# Nanobody variants against an Aquirufa DUF2007 protein

A helical leucine lies at the heart of this site on the DUF2007 domain-containing protein from Aquirufa. With a tyrosine, an isoleucine and a valine, it forms a hydrophobic patch bordered by charged residues.

Target sequence: MIKDWVLLGTSENGIDLEMQKSMLSESYEIPAIVVNKKISPYNLGVFELYVHQNHIDQAKLAIVETKN

Starting nanobody (VHH): ELQLVESGGGLVQAGGSLTVSCAASGRTPGLGSAGWSRQAPGKERELVAGINRGGATNYADTVKGRFTISRDNAKNTLYLQMNSLKPEDTAMYYCAATVRLDTRKNPFYWGQGTQVTVSG

Structure prediction before any mutation:
């Protein structure tokens, strides 16, 4: 089975995920996409950050760098 | 060129403990984030633990409370303490790391792996 893009994280704030997407692409050359799963007009749901499965371990390690 | 070399794998009884180590050899300005992945035959690779330079950690749910990652930045060495081992922990364990973030491009390096076998 060919593996597709996998969920790396979610946030109520799309800006936070866009910053993570930018860090992944700029510093680690890992392509990522941010998907808006909020349902208008109820504004339910979250934003989701995805990477290709070939990069998931590297992306997780990159995200750990940002933790306090 | 950086090389990561794992050691400490072996055969251990279920319920037992084992520590695996990963040493960086070669010229490096220092490791960034580092971690341990594992892969059993026929299964997907799984990142079980990660740690950044400041010591902040991340664990997979499958190992939380049983595994502890640590690092010695002076020796460029990474450790994984595995307690309460189960047969399903049997896998080849690979160390992974990024190189320090002095540039905008941070390559990832992987070791060759060390086998951990847990028998019941």
């Amino acid at each position: 089975m060919i593996k597709d893009w996998v969920l790396l994280g979610t946030s109520e704030n799309g800006i936070d995920l866009e910053m993570q997407k930018s860090m992944l692409s700029e510093s680690y050359e890992i392509p990522a996409i941010v998907v808006n799963k909020k349902i208008s007009p109820y504004n339910l749901g979250v934003f989701e950050l995805y990477v290709h499965q070939n990069h998931i371990d590297q992306a997780k390690l990159a995200i750990v760098e940002t933790k306090n | 060129e950086l090389q990561l070399v794992e050691s400490g794998g072996g055969l251990v009884q279920a319920g037992g403990s084992l520590t695996v180590s990963c040493a960086a050899s070669g010229r490096t300005p220092g490791l960034g984030s580092a971690g341990w992945s594992r892969q059993a035959p026929g299964k997907e690779r799984e990142l079980v633990a990660g740690i950044n330079r400041g010591g902040a950690t991340n664990y997979a749910d499958t190992v939380k409370g049983r595994f502890t990652i640590s690092r010695d930045n002076a020796k460029n060495t990474l450790y994984l303490q595995m307690n309460s081992l189960k047969p399903e922990d049997t896998a080849m364990y690979y160390c992974a790391a990024t190189v320090r973030l002095d540039t905008r491009k941070n390559p990832f390096y992987w070791g060759q792996g060390t086998q951990v076998t847990v028998s019941g």

Both the structures and the binding outcomes here are computed predictions, not measurements. Numbering is sequential along each chain and follows no antibody scheme.

Initially, the binder's Ser33, Leu47 and Phe108 surround that leucine, target Leu61. The binder's CDR2 loop meets target Val64 and Lys67, CDR3 covers target Tyr28, and the framework reaches target Asp57. All mutations are in the binder, and each variant is built on and compared with the baseline, the best design so far.

## Thr57 to Arg, Asn106 to Ser

What verdict would you give this pair for binding the target?

Prediction: Unfavourable; computed binding goes down.

In the baseline, Thr57 in CDR2 hydrogen-bonds through its backbone to target Lys67, while Asn106 in CDR3 bonds to the backbone of target Ser27 and rests against target Tyr28. The variant cannot be placed reliably, so neither mutation can be singled out. Both are dropped.

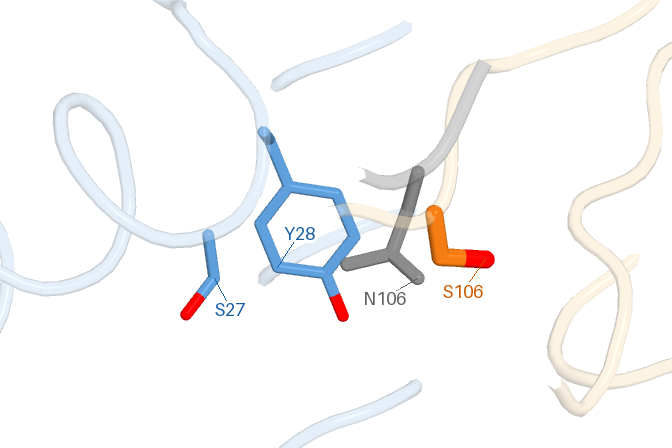
Asn106 to Ser, with the old side chain gray, the new one orange, and target Ser27 and Tyr28 blue. These views use one predicted model apiece and draw its polar contacts as dashes; the text counts only contacts that most of the models share.

## Asn106 to Tyr

Is this variant predicted to be an improvement on the baseline?

Prediction: No, a step backward.

Tyrosine lacks the small amide that suits hydrogen bonding to the backbone of target Ser27. Its ring may offer too little in return, though the modelled complex is too uncertain to confirm this. Asn106 stays.

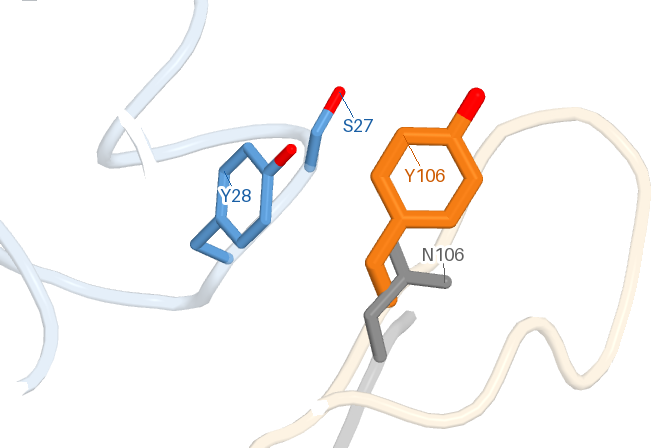
Asn106 to Tyr beside target Ser27 and Tyr28.

## Ala34 to Thr, Phe108 to Leu

Statement: these mutations would impair recognition of the target. True?

Prediction: True, recognition is expected to suffer.

Ala34 in CDR1 only grazes target Leu61, whereas Phe108 in CDR3 nestles among target Tyr28, Ile30, Gln58 and Leu61. Leucine may fill that space less well, but no dependable arrangement emerges and Thr34 could also be responsible. Neither is kept.

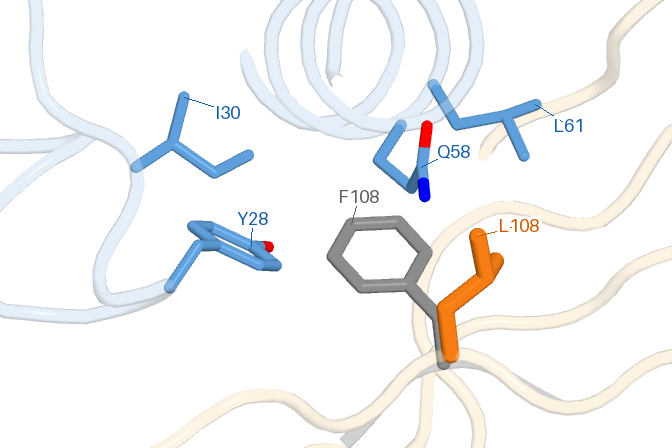
Phe108 to Leu, overlaid on the baseline pose among target Tyr28, Ile30, Gln58 and Leu61.

## Gly50 to Ile, Ala56 to Gln

Does this variant enhance binding to the target?

Prediction: No, it reduces modelled binding.

Both mutations enlarge small CDR2 residues: Gly50 brushes target Leu61 and Val64, and Ala56 leans on target Lys67. Without a trustworthy structure for the variant, the cause remains open. The baseline stands.

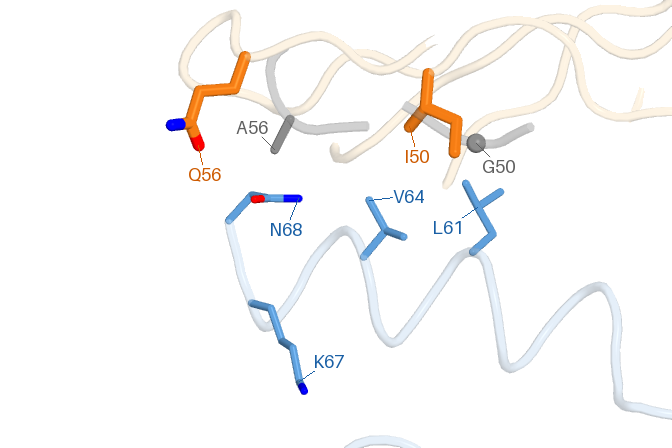
Gly50 to Ile and Ala56 to Gln near target Leu61, Val64, Lys67 and Asn68.

## Thr57 to Asp, Lys105 to Arg

Does this pair bring about stronger binding than the baseline's?

Prediction: No, predicted binding weakens.

Lys105 in CDR3 forms a salt bridge with target Glu29, and Thr57 holds target Lys67 through a backbone hydrogen bond. Arginine keeps the charge and aspartate might attract the lysine, yet the variant finds no convincing fit. The contacts do not explain this, and the pair is discarded.

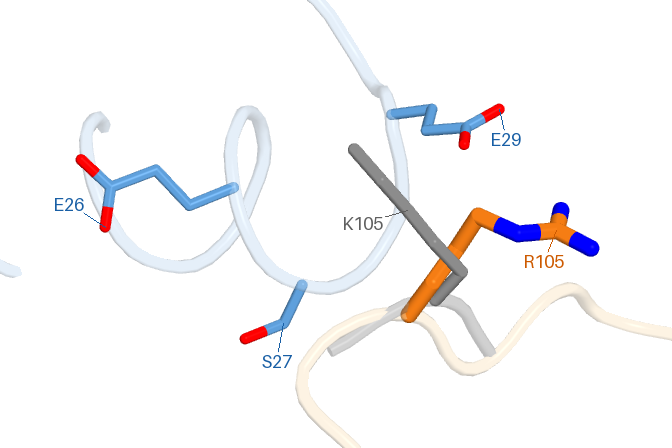
Lys105 to Arg with target Glu26, Ser27 and Glu29.

## Asn58 to Glu

What is your verdict on this mutation for binding?

Prediction: Favourable; computed binding goes up.

Asn58 in CDR2 scarcely reaches target Val64 and Lys67. Glutamate, longer and negatively charged, forms a salt bridge with that lysine. This probably outweighs the loss of a hydrogen bond from binder Asn106 to the backbone of target Ser27. Glu58 joins the baseline.

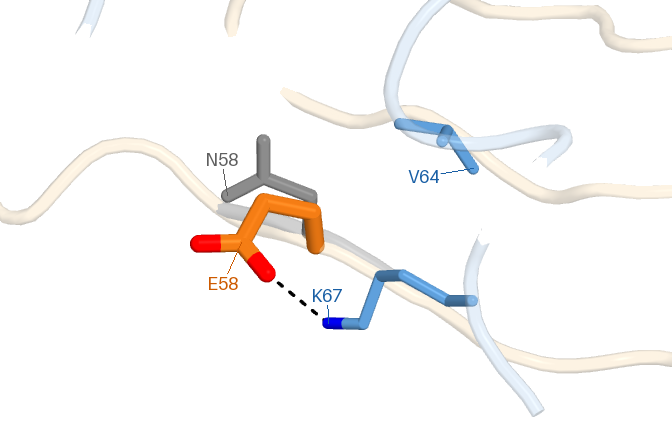
Asn58 to Glu beside target Val64 and Lys67.

## Gly35 to Asp

Would you expect this variant to improve on the baseline?

Prediction: No, a large step backward.

Gly35 in CDR1 lies just within reach of target Leu61. Aspartate would bring both bulk and charge toward that hydrophobic side chain. Crowding is plausible, although the variant's placement is unresolved. Glycine stays.

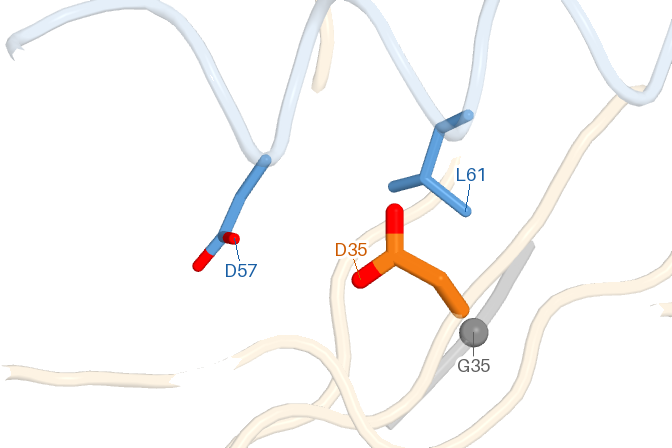
Gly35 to Asp, superimposed on the baseline pose near target Asp57 and Leu61.

## Ala56 to Asp, Asn106 to Tyr

Statement: this pair would impair recognition. True?

Prediction: True, modelled recognition is severely impaired.

The residues replaced meet opposite edges of the site, Ala56 at target Lys67 and Asn106 at target Ser27 and Tyr28. No reliable complex results. Tyr106 is already unfavourable alone in the starting design, so it probably contributes, while the effect of Asp56 is unknown. Both are dropped.

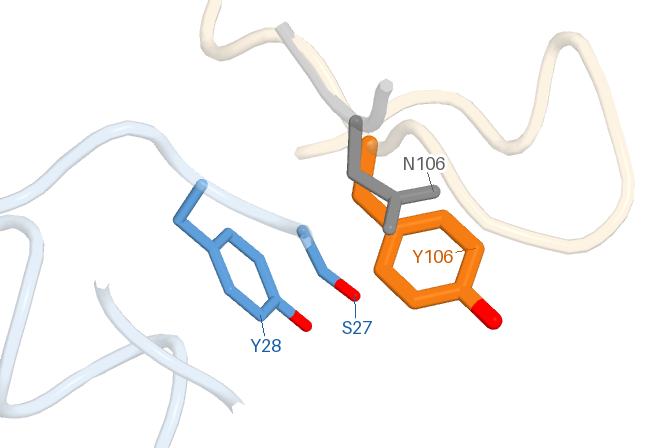
Asn106 to Tyr with target Ser27 and Tyr28.

## Phe108 to Asp

Does this mutation enhance binding to the target?

Prediction: No, it greatly reduces predicted binding.

A short, charged side chain replaces the ring lying against target Tyr28, Ile30, Gln58 and Leu61, and the binder no longer has a well-defined position. The likely cost is lost hydrophobic packing, together with the difficulty of stripping water from a carboxylate. Phe108 stays.

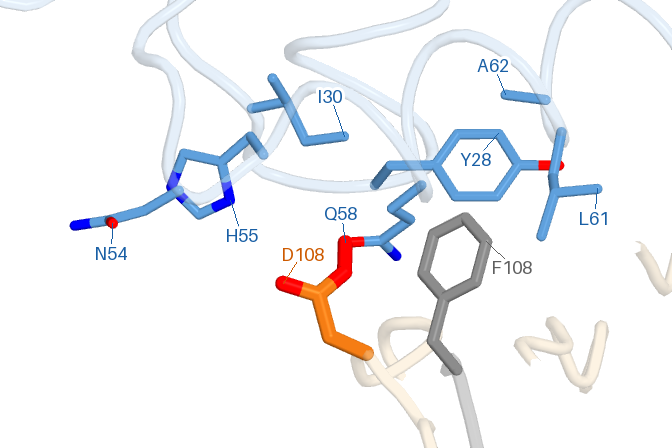
Phe108 to Asp amid target residues including Tyr28, Ile30, Gln58 and Leu61.

## Asn52 to Ser

Does this mutation bring about stronger binding?

Prediction: No; computed binding roughly matches the baseline.

Asn52 in CDR2 hydrogen-bonds to the target backbone at Val64 and Lys67, whereas the shorter serine simply rests against target Val64 and Glu65. Binder Ser33 also loses its hydrogen bonds to target Glu65. New ones, from the backbone of binder Arg53 to that glutamate and from binder Asn106 to target Ser27, may compensate. Asn52 is retained.

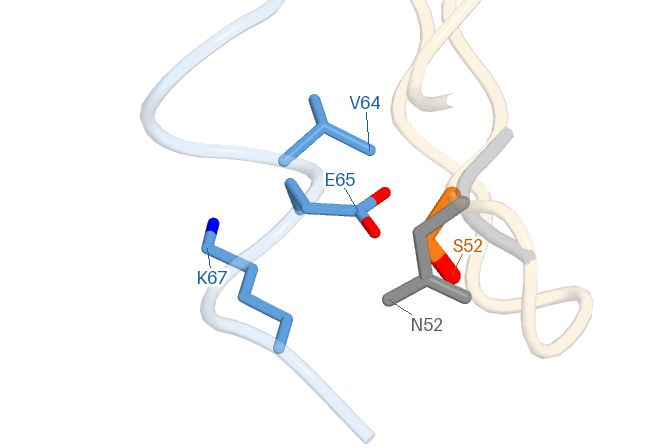
Asn52 to Ser near target Val64, Glu65 and Lys67.

## Gly35 to Ala, Gly50 to Arg

How would you judge this pair for binding the target?

Prediction: Unfavourable; modelled binding falls sharply.

The glycines skim the target helix, Gly35 at Leu61 and Gly50 at Val64. Even a methyl group might crowd position 35, or arginine might suit the hydrophobic surface poorly. The uncertain structure cannot distinguish these possibilities, and neither mutation is kept.

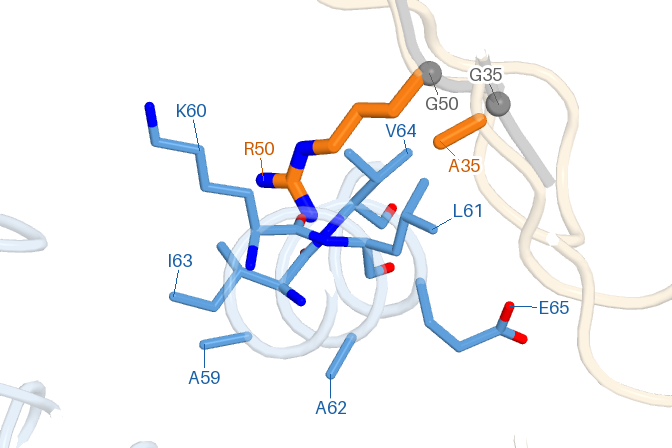
Gly35 to Ala and Gly50 to Arg, laid onto the baseline pose beside target Ala59 through Glu65.

## Ala34 to Met, Ala96 to Met

Is this variant predicted to improve on the baseline?

Prediction: Yes, a large improvement.

Both alanines make only glancing contact with target Leu61. Met34 does no more, but Met96 in CDR3 extends across target Asp57, Gln58 and Leu61. Its flexible, nonpolar side chain plausibly fills spare room, although neither mutation is tested alone. Both enter the baseline.

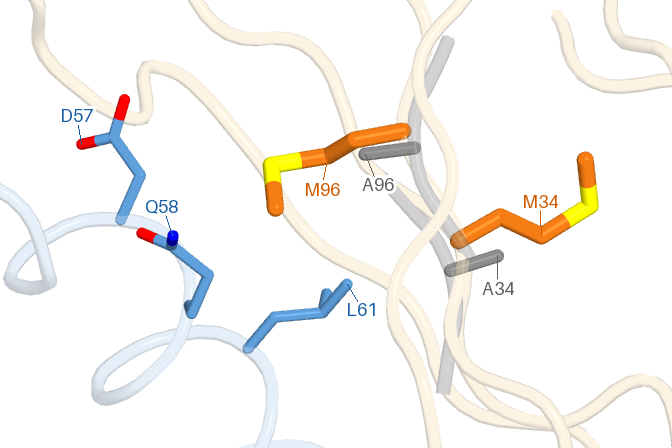
Ala34 to Met and Ala96 to Met with target Asp57, Gln58 and Leu61.

## Gly50 to Val, Ala97 to Asp

Statement: these mutations would impair recognition. True?

Prediction: True, predicted recognition is far poorer.

Gly50 lightly touches target Leu61 and Val64, and Ala97 in CDR3 grazes the same leucine. A charge at 97 could disturb the hydrophobic centre or the base of the loop, but valine may contribute too, and there is no credible complex to inspect. The baseline is unchanged.

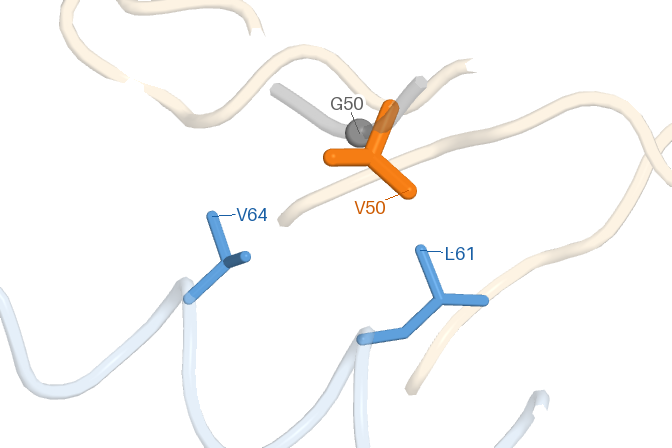
Gly50 to Val beside target Leu61 and Val64.

## Gly35 to Ile, Arg100 to Gln

Does this variant enhance binding?

Prediction: No, it strongly reduces computed binding.

Ile35 presses on target Leu61, which glycine hardly reaches. In CDR3, Gln100 gives up arginine's salt bridge with target Glu65, though it still touches that residue and hydrogen-bonds to target Tyr28. Despite added packing elsewhere, binder Ser37 and Leu47 lose their hold on target Asp57. Isoleucine may lever the framework away, and the lost charge pair may also matter. Both are dropped.

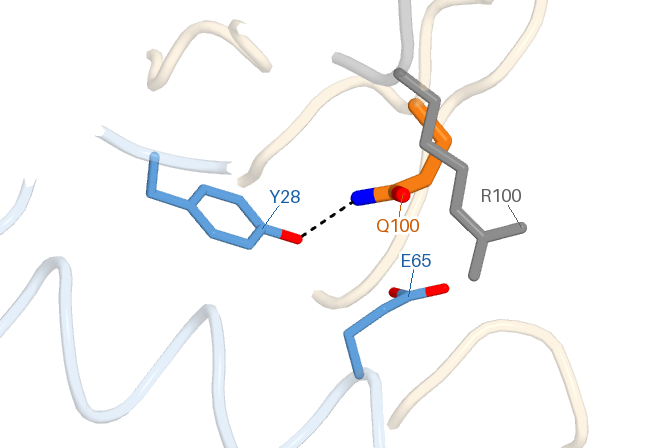
Arg100 to Gln with target Tyr28 and Glu65.

## Gly35 to Asn

Does this mutation give stronger binding than the baseline's?

Prediction: No, binding is expected to weaken greatly.

Like aspartate, asparagine beside target Leu61 leaves the complex poorly defined. Since asparagine is neutral, charge cannot explain both results, and a shortage of room is the simpler inference. Gly35 remains.

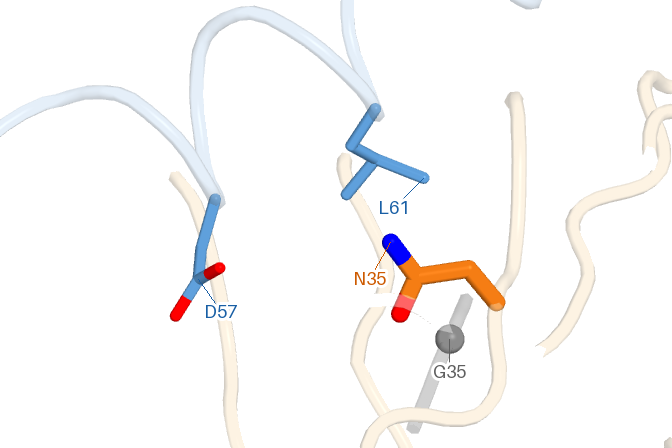
Gly35 to Asn near target Asp57 and Leu61.

## Arg104 to Gly, Asn106 to Trp

What verdict would you give these CDR3 mutations?

Prediction: Favourable; modelled binding rises.

Trp106 preserves the backbone-to-backbone hydrogen bond with target Ser27 and widens the packing from target Tyr28 alone to Ser27 and Glu65 as well. Gly104 brushes target Ser27, where arginine has no lasting contact. Meanwhile, binder Arg100 loses its salt bridge with target Glu65, and binder Lys105 its packing against target Glu29.

Tyrosine's poor result at 106 shows that an aromatic ring is not sufficient. The broader indole may fit better, or Gly104 may help the loop accommodate it. Both are carried forward.

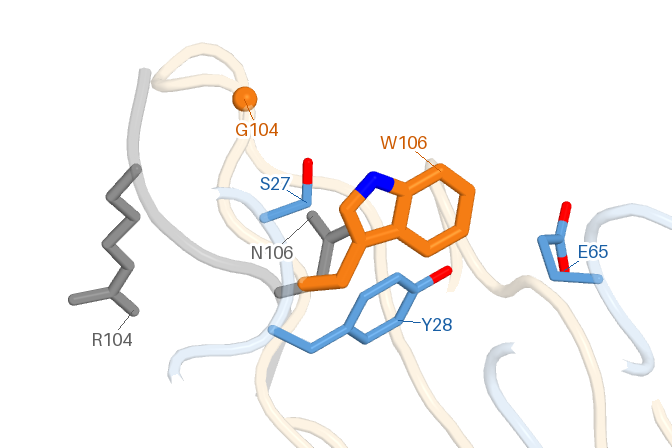
Arg104 to Gly and Asn106 to Trp with target Ser27, Tyr28 and Glu65.

## Gly50 to Tyr, Ile51 to Met

Would this variant be an improvement on the baseline?

Prediction: No, roughly equal.

Tyr50 turns glycine's faint contact into packing along target Lys60, Leu61 and Val64, so a large residue can fit here. Met51, like isoleucine, only skims target Val64. Losses may offset the gain: binder Ser33 and Arg45 stop packing against target Glu65 and Asp57 respectively, and binder Thr57 loses its bond to target Lys67. Neither mutation is adopted.

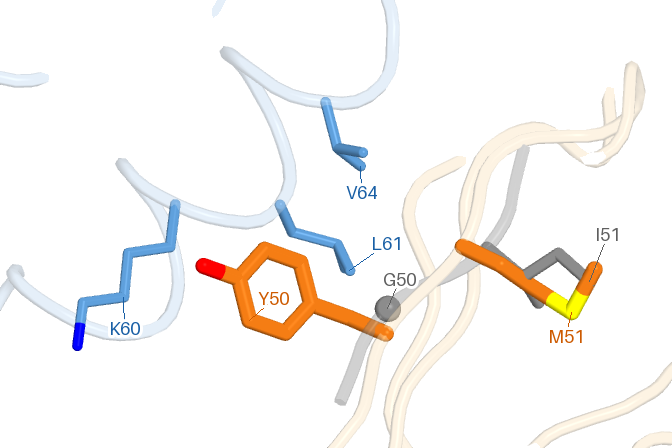
Gly50 to Tyr and Ile51 to Met beside target Lys60, Leu61 and Val64.

## Ala56 to Thr

Statement: this mutation would impair recognition. True?

Prediction: Not true; computed recognition stays about steady.

Threonine keeps alanine's contact with target Lys67 and adds a hydrogen bond to the backbone of target Asn68. Binder Lys105 regains its packing against target Glu29, but the backbone bond from binder Thr57 to target Lys67 disappears. The changes seem to cancel, and Ala56 stays.

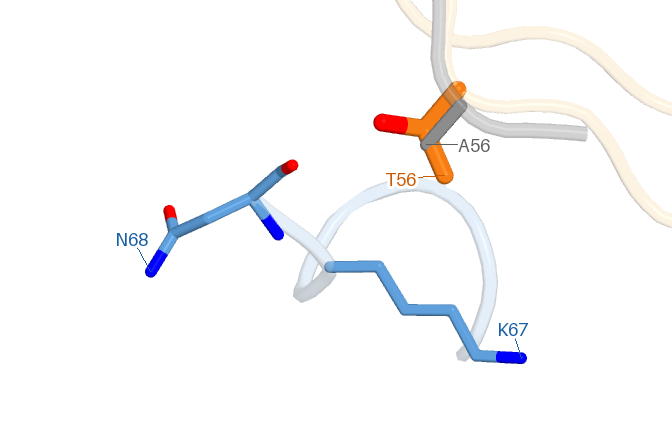
Ala56 to Thr with target Lys67 and Asn68.

## Gly50 to Glu, Phe108 to Tyr

Does this pair enhance binding to the target?

Prediction: No, it sharply reduces predicted binding.

Tyr108 retains phenylalanine's contacts with target Gln58 and Leu61 but loses Tyr28 and Ile30. Glu50 lies along target Lys60, Leu61 and Val64. Binder Ala56 and Thr57 release target Lys67, although binder Arg53 gains a salt bridge with target Glu65. Each mutation brings a polar group to the hydrophobic patch, so either could be costly. Neither is kept.

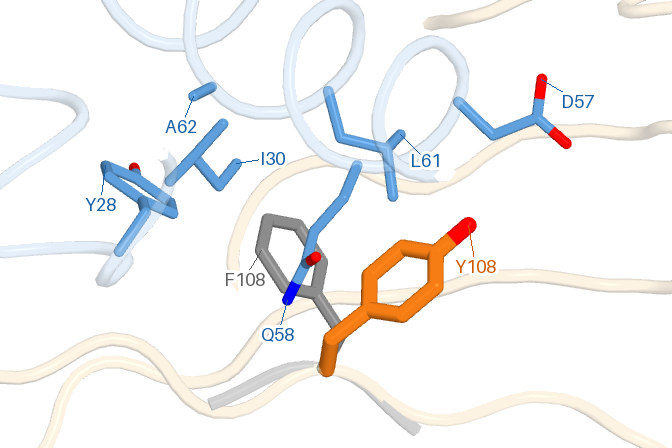
Phe108 to Tyr among target residues including Tyr28, Ile30, Gln58 and Leu61.

## The best design and what the target wants

The best design combines Ala34 to Met, Asn58 to Glu, Ala96 to Met, Arg104 to Gly and Asn106 to Trp. It is predicted to bind far better than the start, with a confidently modelled interface.

Final sequence: ELQLVESGGGLVQAGGSLTVSCAASGRTPGLGSMGWSRQAPGKERELVAGINRGGATEYADTVKGRFTISRDNAKNTLYLQMNSLKPEDTAMYYCMATVRLDTGKWPFYWGQGTQVTVSG

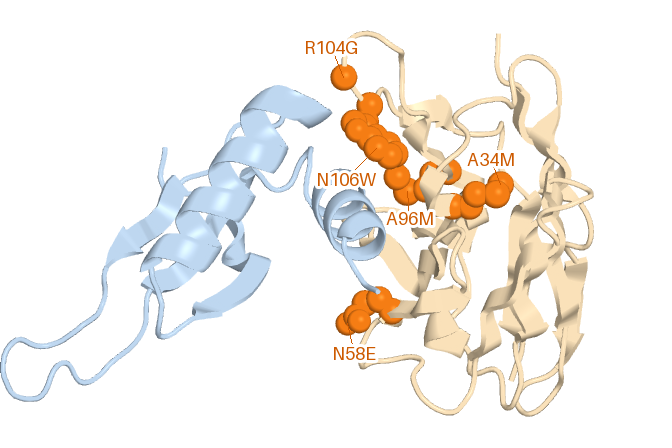
The final complex, with the target pale blue, the binder pale orange and the mutated side chains as orange spheres.

At the centre, the predictions favour nonpolar cover for target Leu61: phenylalanine at binder position 108 and methionine at 96, the latter tested only with Met34. Beside target Tyr28, they favour Trp106 accompanied by Gly104.

Around the rim, they favour complementary polar groups, most clearly Glu58 opposite target Lys67. The best design also has Ser37 and Arg45 engaging target Asp57, Ser33 bonding to target Glu65, and Asn52 bonding to the target backbone. Serine at 52, threonine at 56, and Tyr50 with Met51 are tolerated without clear gain.

The predictions argue against replacing Gly35, putting a charge at 108, or introducing tyrosine alone at 106. Leucine and tyrosine at 108 also fare poorly, though only paired variants test them. Overall, they favour added packing that preserves the fit around target Leu61 and the framework's hold on target Asp57.